Researcher: The target is chorismate pyruvate-lyase from Pseudomonadota.

Target sequence: MSHPALTQLRALRYLDAIPALEPQLLEWLLLEDSMTKRFEQQGKKVTVTLIREGFVTPDEIAEERDHLPDEARYWLREILLCADGEPWLAGRTVVPESTLSGPELALQKLGSTPLGRYLFTSSTLTRDFIDIGRHEQLWGRRSRLRLGGKPLMLTELFLPASPLY
Starting binder: SRIRRRLKRRAYRLLLILYRNYPEFRDLFDYFRRRGGGDVRDLRIFYLLVKNRYRRNRDRRPDPRVEAILREIRDVLRRLEQLQ

A model of the two together, with the target as the first chain:
């Protein structure tokens, strides 16, 4: 069942132009290394609450479709990233089935392991872009990432308790 | 310090090269000018905005000159951080 934070995440509207935002906010939104690590640097114990994970069809990933290869199945992962038990971020990862080959098969077995620990220890990780988005008073972003050249989409919604606010 | 001022000017000049020669970065200049462009944080934000824009526009067609300039800006910003 859908968690309210994931509903808000999927409602993000992405900005076409450069936002005239405060530098501190832009530094968070443009961060290219591990968000898990950045939250830990705030002196917090970072944990993952797994909301759902599994294969889905293209109908369930409308927001990500235009940024990924057209395929029959995608691996979906939705989580909350919590700092000292407080949800700071909702995360949604969409991985085309074709990306799940070789070493990237491990993406299906993460469970409650933060995705960032897997991604940012990989020497093959690249990021194609960061889109900054907004839903009401909440900020979020999306990126297409590549592992060994194979794409996936990561969408993040920063929740009210997080340092951005 | 004299070294910090020289490094800041170097980073600024490299960003201006990107602005002047690559139209896709021009609207970033309005943000940069409003902030004055002198503070290390502002220079870092401009670097990140340019890098993000470049990656989005160049998925299939890398530009070695832009990439070299971005690497040099990154290196200058790292040196500025060390001098803090």
């Amino acid at each position: 069942m859908s968690h309210p934070a994931l509903t808000q995440l999927r409602a993000l509207r992405y900005l076409d132009a450069i936002p005239a935002l405060e530098p501190q906010l832009l530094e968070w939104l443009l961060l290219e290394d591990s968000m898990t690590k950045r939250f830990e640097q705030q002196g917090k114990k970072v944990t993952v609450t797994l909301i759902r994970e599994g294969f889905v069809t293209p109908d369930e990933i409308a927001e990500e479709r235009d940024h990924l290869p057209d395929e029959a199945r995608y691996w979906l992962r939705e989580i909350l990233l919590c700092a000292d038990g407080e949800p700071w971020l909702a995360g949604r990862t969409v991985v085309p089935e074709s990306t799940l080959s070789g070493p990237e098969l491990a993406l299906q077995k993460l469970g409650s392991t933060p995705l960032g620990r897997y991604l940012f220890t990989s020497s093959t990780l690249t990021r194609d872009f960061i889109d900054i988005g907004r839903h009401e008073q909440l900020w979020g972003r999306r990126s297409r990432l590549r592992l060994g050249g194979k794409p996936l989409m990561l969408t993040e919604l920063f929740l009210p308790a997080s340092p951005l606010y | 310090s004299r070294i910090r001022r020289r490094l800041k000017r170097r980073a600024y000049r490299l960003l201006l090269i990107l602005y002047r020669n690559y139209p896709e970065f021009r609207d970033l200049f309005d943000y940069f000018r409003r902030r004055g462009g002198g503070d290390v944080r502002d220079l870092r934000i401009f670097y990140l905005l340019v890098k993000n824009r470049y990656r989005r526009n160049r998925d299939r067609r890398p530009d070695p000159r832009v990439e070299a300039i971005l690497r040099e800006i990154r290196d200058v910003l790292r040196r500025l951080e060390q001098l803090q």

Modeller: The structures and outcomes here are all computed, not measured: each effect is read from a predicted structure and judged where binder and target meet.

Researcher: The starting design is the current lead. The first trial makes one replacement on the binder's helix 2, R35F. What does it do?

Modeller: It is predicted to leave binding about where it was, so the starting design stays the current lead. R35 rests against the target's P23, while F35 finds no lasting contact. Since losing that contact costs so little, the arginine probably contributes little here.

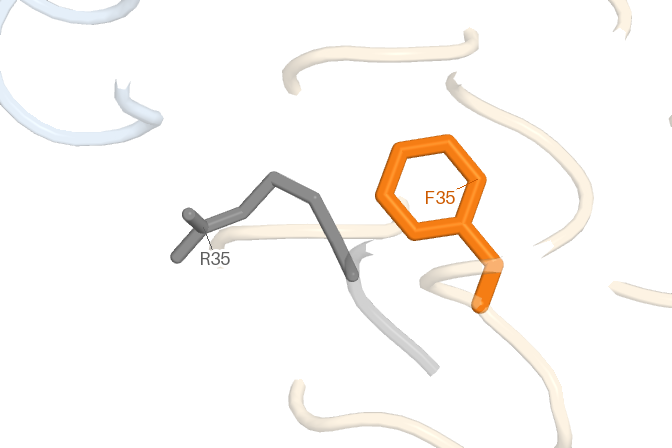
R35F in close-up, with the old side chain gray and the new one orange; target residues would be blue, but none is close enough to be drawn. In every panel, a dashed line is a polar contact in that particular model; some don't hold up in repeat predictions, and the text doesn't count them.

Researcher: The next trial has four replacements on helix 3: R41I/L48A/L49I/N52F.

Modeller: Together they are expected to reduce affinity greatly, and the lead is unchanged. In the lead, R41 forms a salt bridge with the target's E27, L48 and L49 sit against L30, and N52 hydrogen-bonds to the backbone of I130. The variant has no reliable predicted placement, so its new contacts can't be read. Isoleucine has no charge to offer E27, which may contribute, but four changes at once hide the cause.

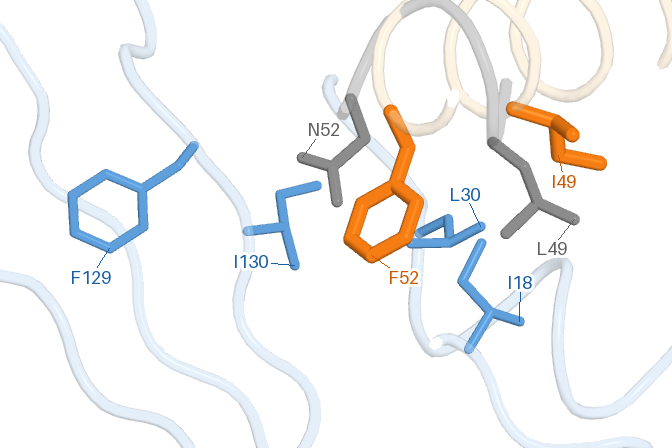
L49I and N52F in close-up, with the target's I18, L30, F129 and I130.

Researcher: What about R34K/R53Q, one replacement on helix 2 and one on helix 3?

Modeller: This pair is predicted to make no real difference to binding, and the starting design remains the lead. Residue 34 has no lasting contact with the target as arginine or as lysine. R53 only grazes the target's I18, and Q53 loses even that. With so little contact at stake, a flat result seems reasonable.

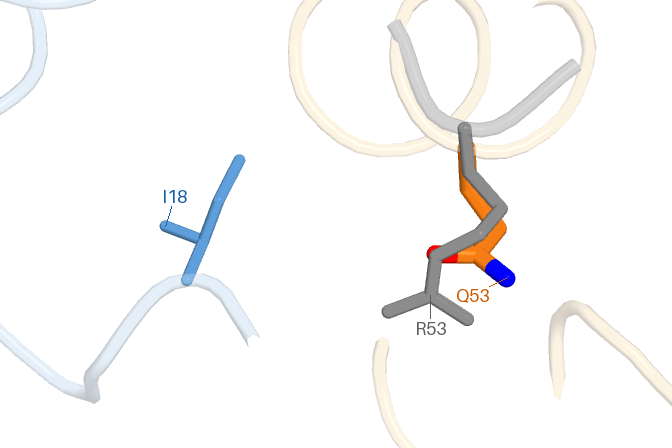
R53Q in close-up, beside the target's I18.

Researcher: Now keep R53Q but pair it with a different replacement on helix 3, giving L48H/R53Q.

Modeller: That is predicted to diminish binding severely, so it is not carried forward. L48 lies against the target's L30 in the lead, but the variant's position is too uncertain to show what H48 does. A likely reason is that histidine is more polar than leucine and suits a greasy neighbour less well. R53Q was harmless beside R34K, which points towards L48H without proving it.

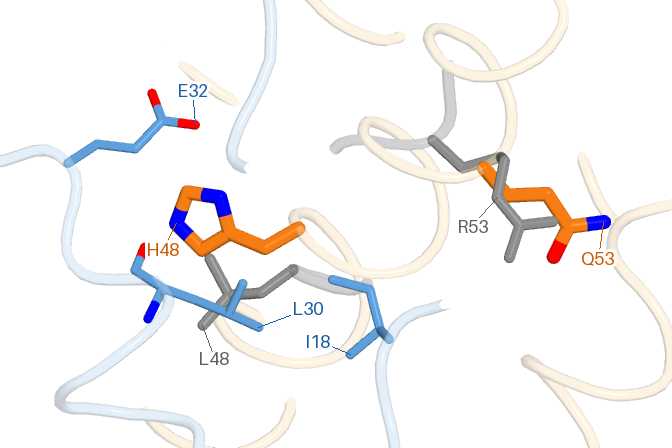
L48H and R53Q in close-up, with the target's I18, L30 and E32.

Researcher: Next is R34L/R56D. The first is on helix 2, the second towards the end of helix 3.

Modeller: A large loss of affinity is expected, and the lead stands. R56 rests on the target's F129 and forms a salt bridge with D131, although the target's R142, also positive, is close by. The model gives no dependable pose for the variant. Aspartate would probably repel D131 where arginine attracts it. R34 touches nothing lasting in the lead, but the two changes are not separated.

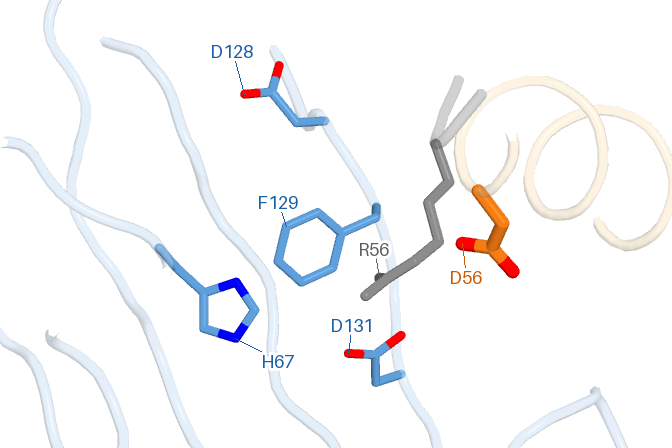
R56D in close-up, with the target's H67, D128, F129 and D131.

Researcher: Then a single replacement on helix 3, L49I. The two side chains are equally greasy, so does it matter?

Modeller: Yes, it is predicted to diminish binding, and the lead keeps its leucine. L49 sits firmly against the target's I18 and L30, whereas I49 makes only light contact with I18, L26 and L30. Elsewhere, the binder's L28 loses I18 and R41 loses its contact with P23. Isoleucine is the same size but a different shape, and the neighbouring contacts may depend on that shape.

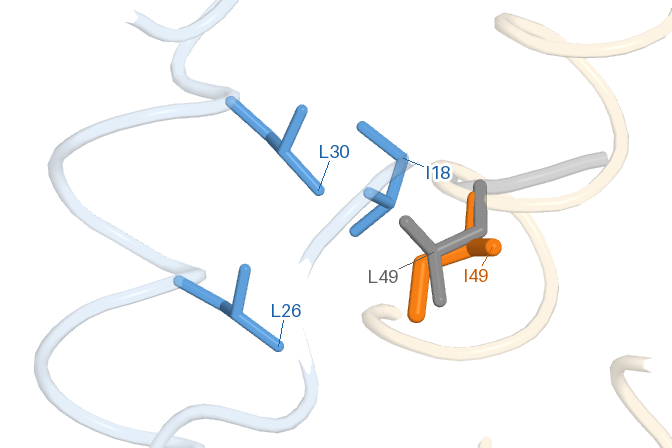
L49I in close-up, with the target's I18, L26 and L30.

Researcher: The next trial spreads four replacements over helices 2 and 3: L28K/R34L/R35E/N52S.

Modeller: The set is expected to reduce affinity by a wide margin, so the starting design is still the lead. L28 lies against the target's I18, R35 against P23, and N52 both touches I130 and hydrogen-bonds to its backbone. No trustworthy pose emerges for the variant. Putting lysine's charge beside greasy I18 is one plausible problem, though the blame can't be assigned.

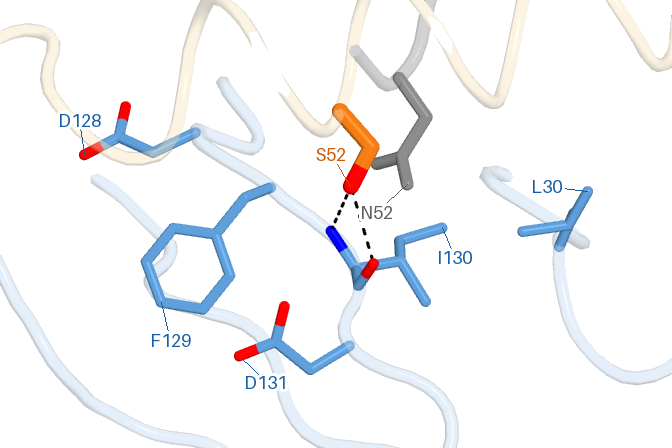
N52S in close-up, with the target's L30, D128, F129, I130 and D131.

Researcher: And L28F/R34G on helix 2 with I45V/L48P on helix 3?

Modeller: Binding is predicted to drop sharply, and nothing is carried forward. I45 fills a spot beside the target's P23, L26 and E27, and L48 meets L30. Where the variant would sit is unclear. L48P is a natural suspect, because proline tends to disrupt a helix, but the trial does not isolate it.

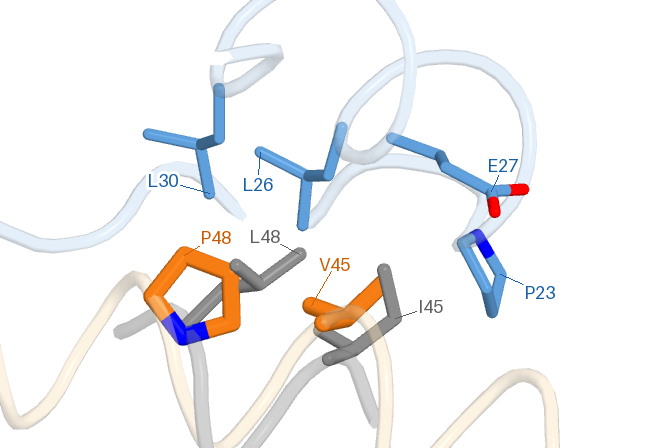
I45V and L48P in close-up, with the target's P23, L26, E27 and L30.

Researcher: R56D comes back in the next trial, now with another helix 3 replacement: I45K/R56D.

Modeller: Again a severe loss of affinity is expected, and the lead does not change. I45 touches the target's P23, L26 and E27, while R56 pairs with D131 and rests on F129. The variant can't be placed with confidence. Both trials with R56D fare very badly, which fits repulsion between D56 and D131, yet each includes a second change.

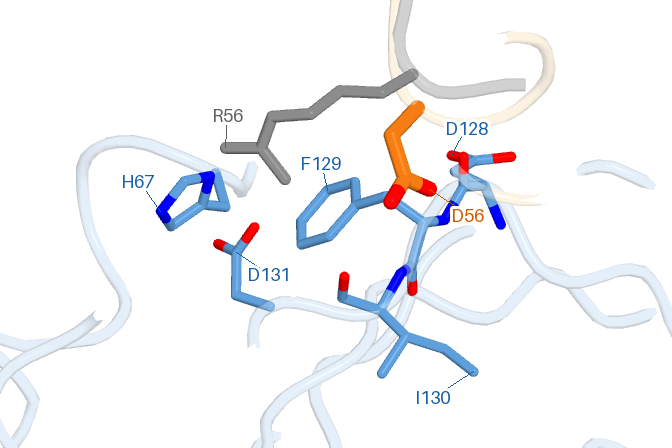
R56D in close-up, laid onto the earlier pose, with the target's H67, D128, F129, I130 and D131.

Researcher: Next is D42L/D59Q, with one replacement early in helix 3 and one in the loop after it.

Modeller: This pair is predicted to boost binding, and it becomes the current lead. D42 only skims the target's P23, while L42 settles against it. D59 has a glancing contact with the target's R144, which Q59 gives up. Greasy leucine probably suits proline better than charged aspartate does, though the two changes are not tested apart.

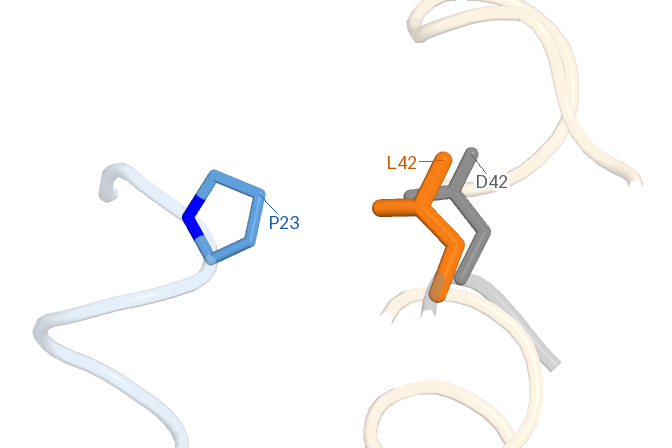
D42L in close-up, beside the target's P23.

Researcher: On that new lead, try L28Y/R41N, on helices 2 and 3.

Modeller: It is predicted to weaken binding heavily, so the D42L/D59Q design stays in front. There, L28 sits against the target's I18, and R41 touches P23 and Q24 while forming a salt bridge with E27. The variant's pose is not reliable enough to interpret. Asparagine is uncharged and can't replace that salt bridge, a possible reason that L28Y leaves unproven.

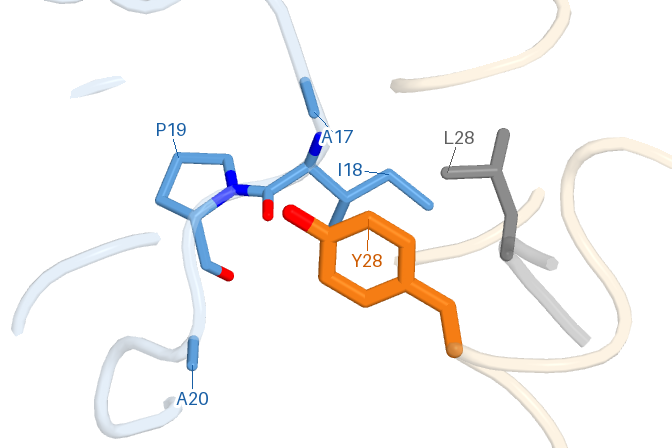
L28Y in close-up, laid onto the earlier pose, with the target's A17, I18, P19 and A20.

Researcher: Now a set of four: D27S on helix 2 and L48A/R53K/R55A on helix 3.

Modeller: Binding is predicted to diminish, and the lead holds. This time the contacts are readable. A48 still reaches the target's L30, but S27 loses I18, K53 loses a faint touch on I18, and A55 swaps a salt bridge with E32 for a slight brush with D128. L28 and R41 also lose contacts, with I18 and P23, while L49 gains I18 and K51 gains contact with E32. The missing charge at 55 may matter, but the trial can't single it out.

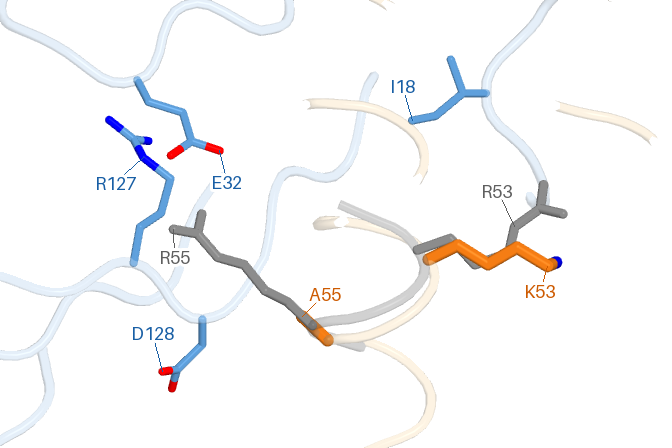
R53K and R55A in close-up, with the target's I18, E32, R127 and D128.

Researcher: R35F was tried on the starting design. What happens on the current lead?

Modeller: Once more, affinity is expected to stay about the same, so the lead is kept as it is. Here R35 does more: it forms a salt bridge with the target's E22, hydrogen-bonds to the backbone of L21 and touches P23. F35 keeps only P23, and R41 loses its own contact with that proline. The contacts alone would suggest a loss, so they don't explain the flat result.

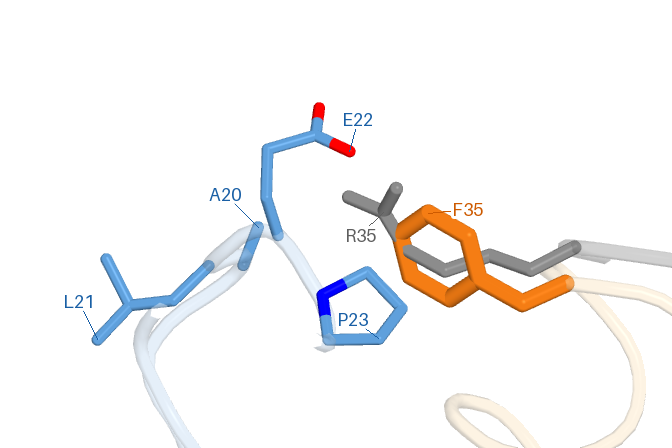
R35F in close-up, with the target's A20, L21, E22 and P23.

Researcher: Then R35F again, joined by R41V/I45V on helix 3 and R74K on helix 4.

Modeller: The combination is expected to reduce affinity strongly, and it is dropped. V41 only grazes the target's P23 and E27, without R41's salt bridge. F35 touches E22 and P23, V45 keeps P23 and E27 but loses L26, and residue 74 has no lasting contact either way. Around them, L28 moves from I18 to A20, Y31 loses its hydrogen bond to L21's backbone, and L42 leaves P23, while F32 gains P23 and L49 gains I18. Valine's lack of charge at 41 is a reasonable suspect, not an isolated cause.

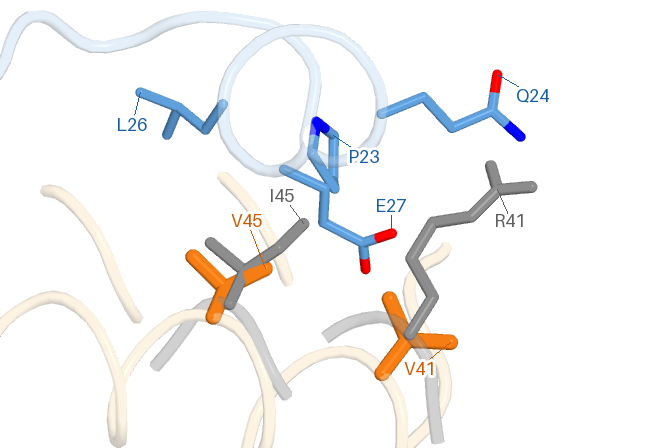
R41V and I45V in close-up, with the target's P23, Q24, L26 and E27.

Researcher: L49I also gets a second trial, alone on the current lead.

Modeller: It is predicted to diminish binding here too, so L49 stays. I49 touches the target's I18 as well as L30, where L49 touches only L30, so the new side chain itself gains contact. However, L28 loses I18, as it does when L49I is made on the starting design. That shared loss may be part of the cost.

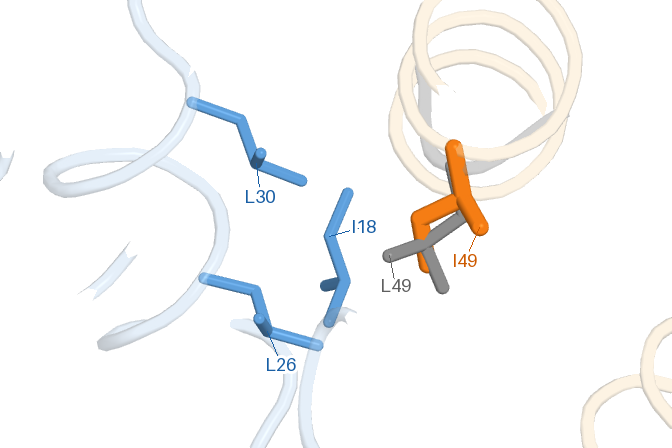
L49I in close-up, with the target's I18, L26 and L30.

Researcher: R41 has so far been replaced only alongside other residues. What does R41M do alone?

Modeller: Alone, it is predicted to diminish binding by a large amount, and the lead keeps R41. M41 still rests on the target's P23 but loses Q24 and the salt bridge with E27. The binder also shifts: L42 leaves P23, while F32 picks it up and L49 gains I18. Methionine is long but uncharged, so the lost pairing with E27 is the likeliest reason.

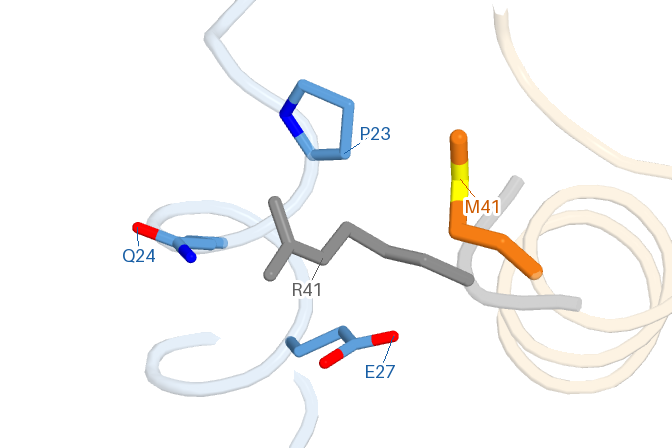
R41M in close-up, with the target's P23, Q24 and E27.

Researcher: Next, four replacements on the same lead: D27Q/R35F on helix 2 and L42T/N52D on helix 3.

Modeller: Together they are expected to enhance affinity, and this becomes the current lead. The contacts are mixed. Q27 and T42 lose I18 and P23 respectively, while F35 touches E22 and P23. D52 moves from I130 to I18, touching it and hydrogen-bonding to its backbone, despite the like charge of the target's D131 nearby. As the pose shifts, Y31 gains L21, L49 gains I18, and R44 trades a salt bridge with E27 for one with E32; L28 loses I18 and R41 loses P23. These contacts don't show which change helps.

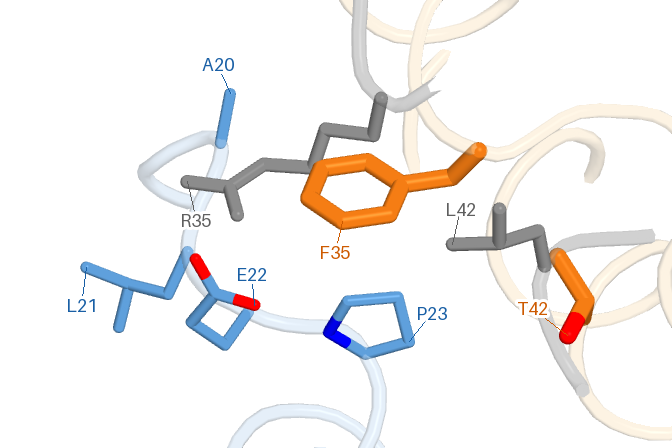
R35F and L42T in close-up, with the target's A20, L21, E22 and P23.

Researcher: On that lead, what does I45V do by itself?

Modeller: By itself, it is predicted to boost binding, and it becomes the current lead. I45 touches the target's P23 and L26; V45 keeps both and adds E27. The pose shifts again: Y31 moves from L21 to L26, R41 gains Q24 and T42 gains P23, while R44 loses its salt bridge with E32 and D52 its hydrogen bond to I18's backbone. The smaller valine may let the helix settle better here.

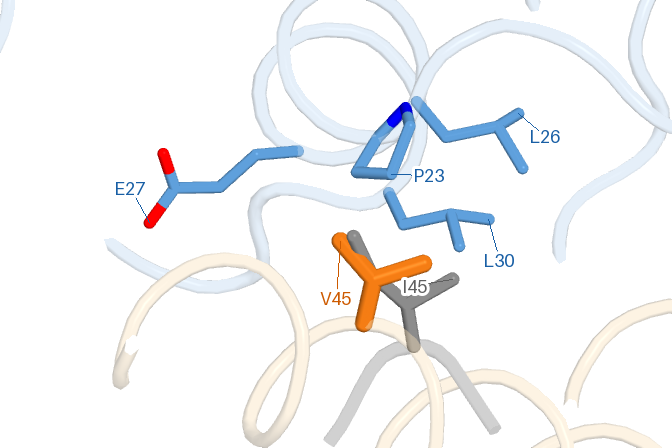
I45V in close-up, with the target's P23, L26, E27 and L30.

Researcher: So which design is best overall?

Modeller: This last one. It carries D27Q, R35F, D42T, I45V, N52D and D59Q relative to the start, and its predicted binding is far stronger.

Final binder: SRIRRRLKRRAYRLLLILYRNYPEFRQLFDYFRRFGGGDVRTLRVFYLLVKDRYRRNRQRRPDPRVEAILREIRDVLRRLEQLQ

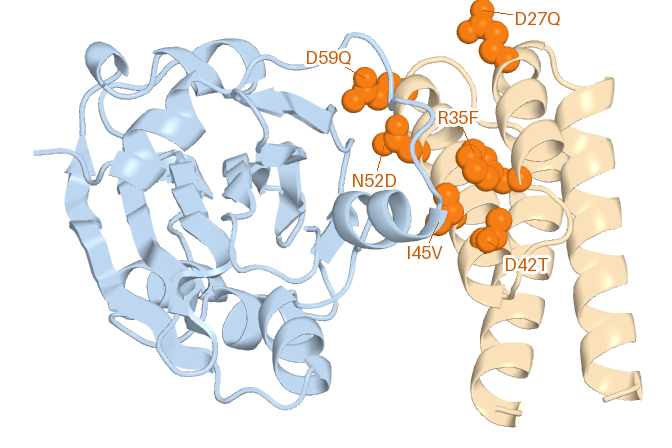
The whole final complex, with the target pale blue, the binder pale orange and the side chains that differ from the start shown as orange spheres.

Researcher: What does this target seem to want from a binder?

Modeller: The predictions favor a helix that combines positive charge with well-fitted greasy side chains. R41 is the clearest case: it pairs with the target's E27, and even methionine alone is predicted to be very costly. In the final model R44 also pairs with E27, K51 and R55 pair with E32, and R56 pairs with D131. Keeping those charges looks sensible, and reversing the one at 56 looks risky, though R56D is never tried alone.

Researcher: And the greasy positions?

Modeller: L49 is best left as leucine, since isoleucine alone is predicted to weaken binding in both designs tried. Position 45 favors a modest greasy side chain, with valine preferred in the latest design; lysine appears only in a poor pair. L48 faces L30, and histidine or proline there is best avoided, with some doubt because other changes came along. L28 is similar: lysine, phenylalanine and tyrosine all appear in sets that fare very badly, but none is isolated.

Researcher: Where is there room to vary?

Modeller: Position 35 accepts arginine or phenylalanine with little predicted difference. At 42, leucine and then threonine each arrive in a favorable set, so aspartate is not needed. At 52, aspartate belongs to a favorable set, while phenylalanine and serine appear in poor ones, so its own effect remains open.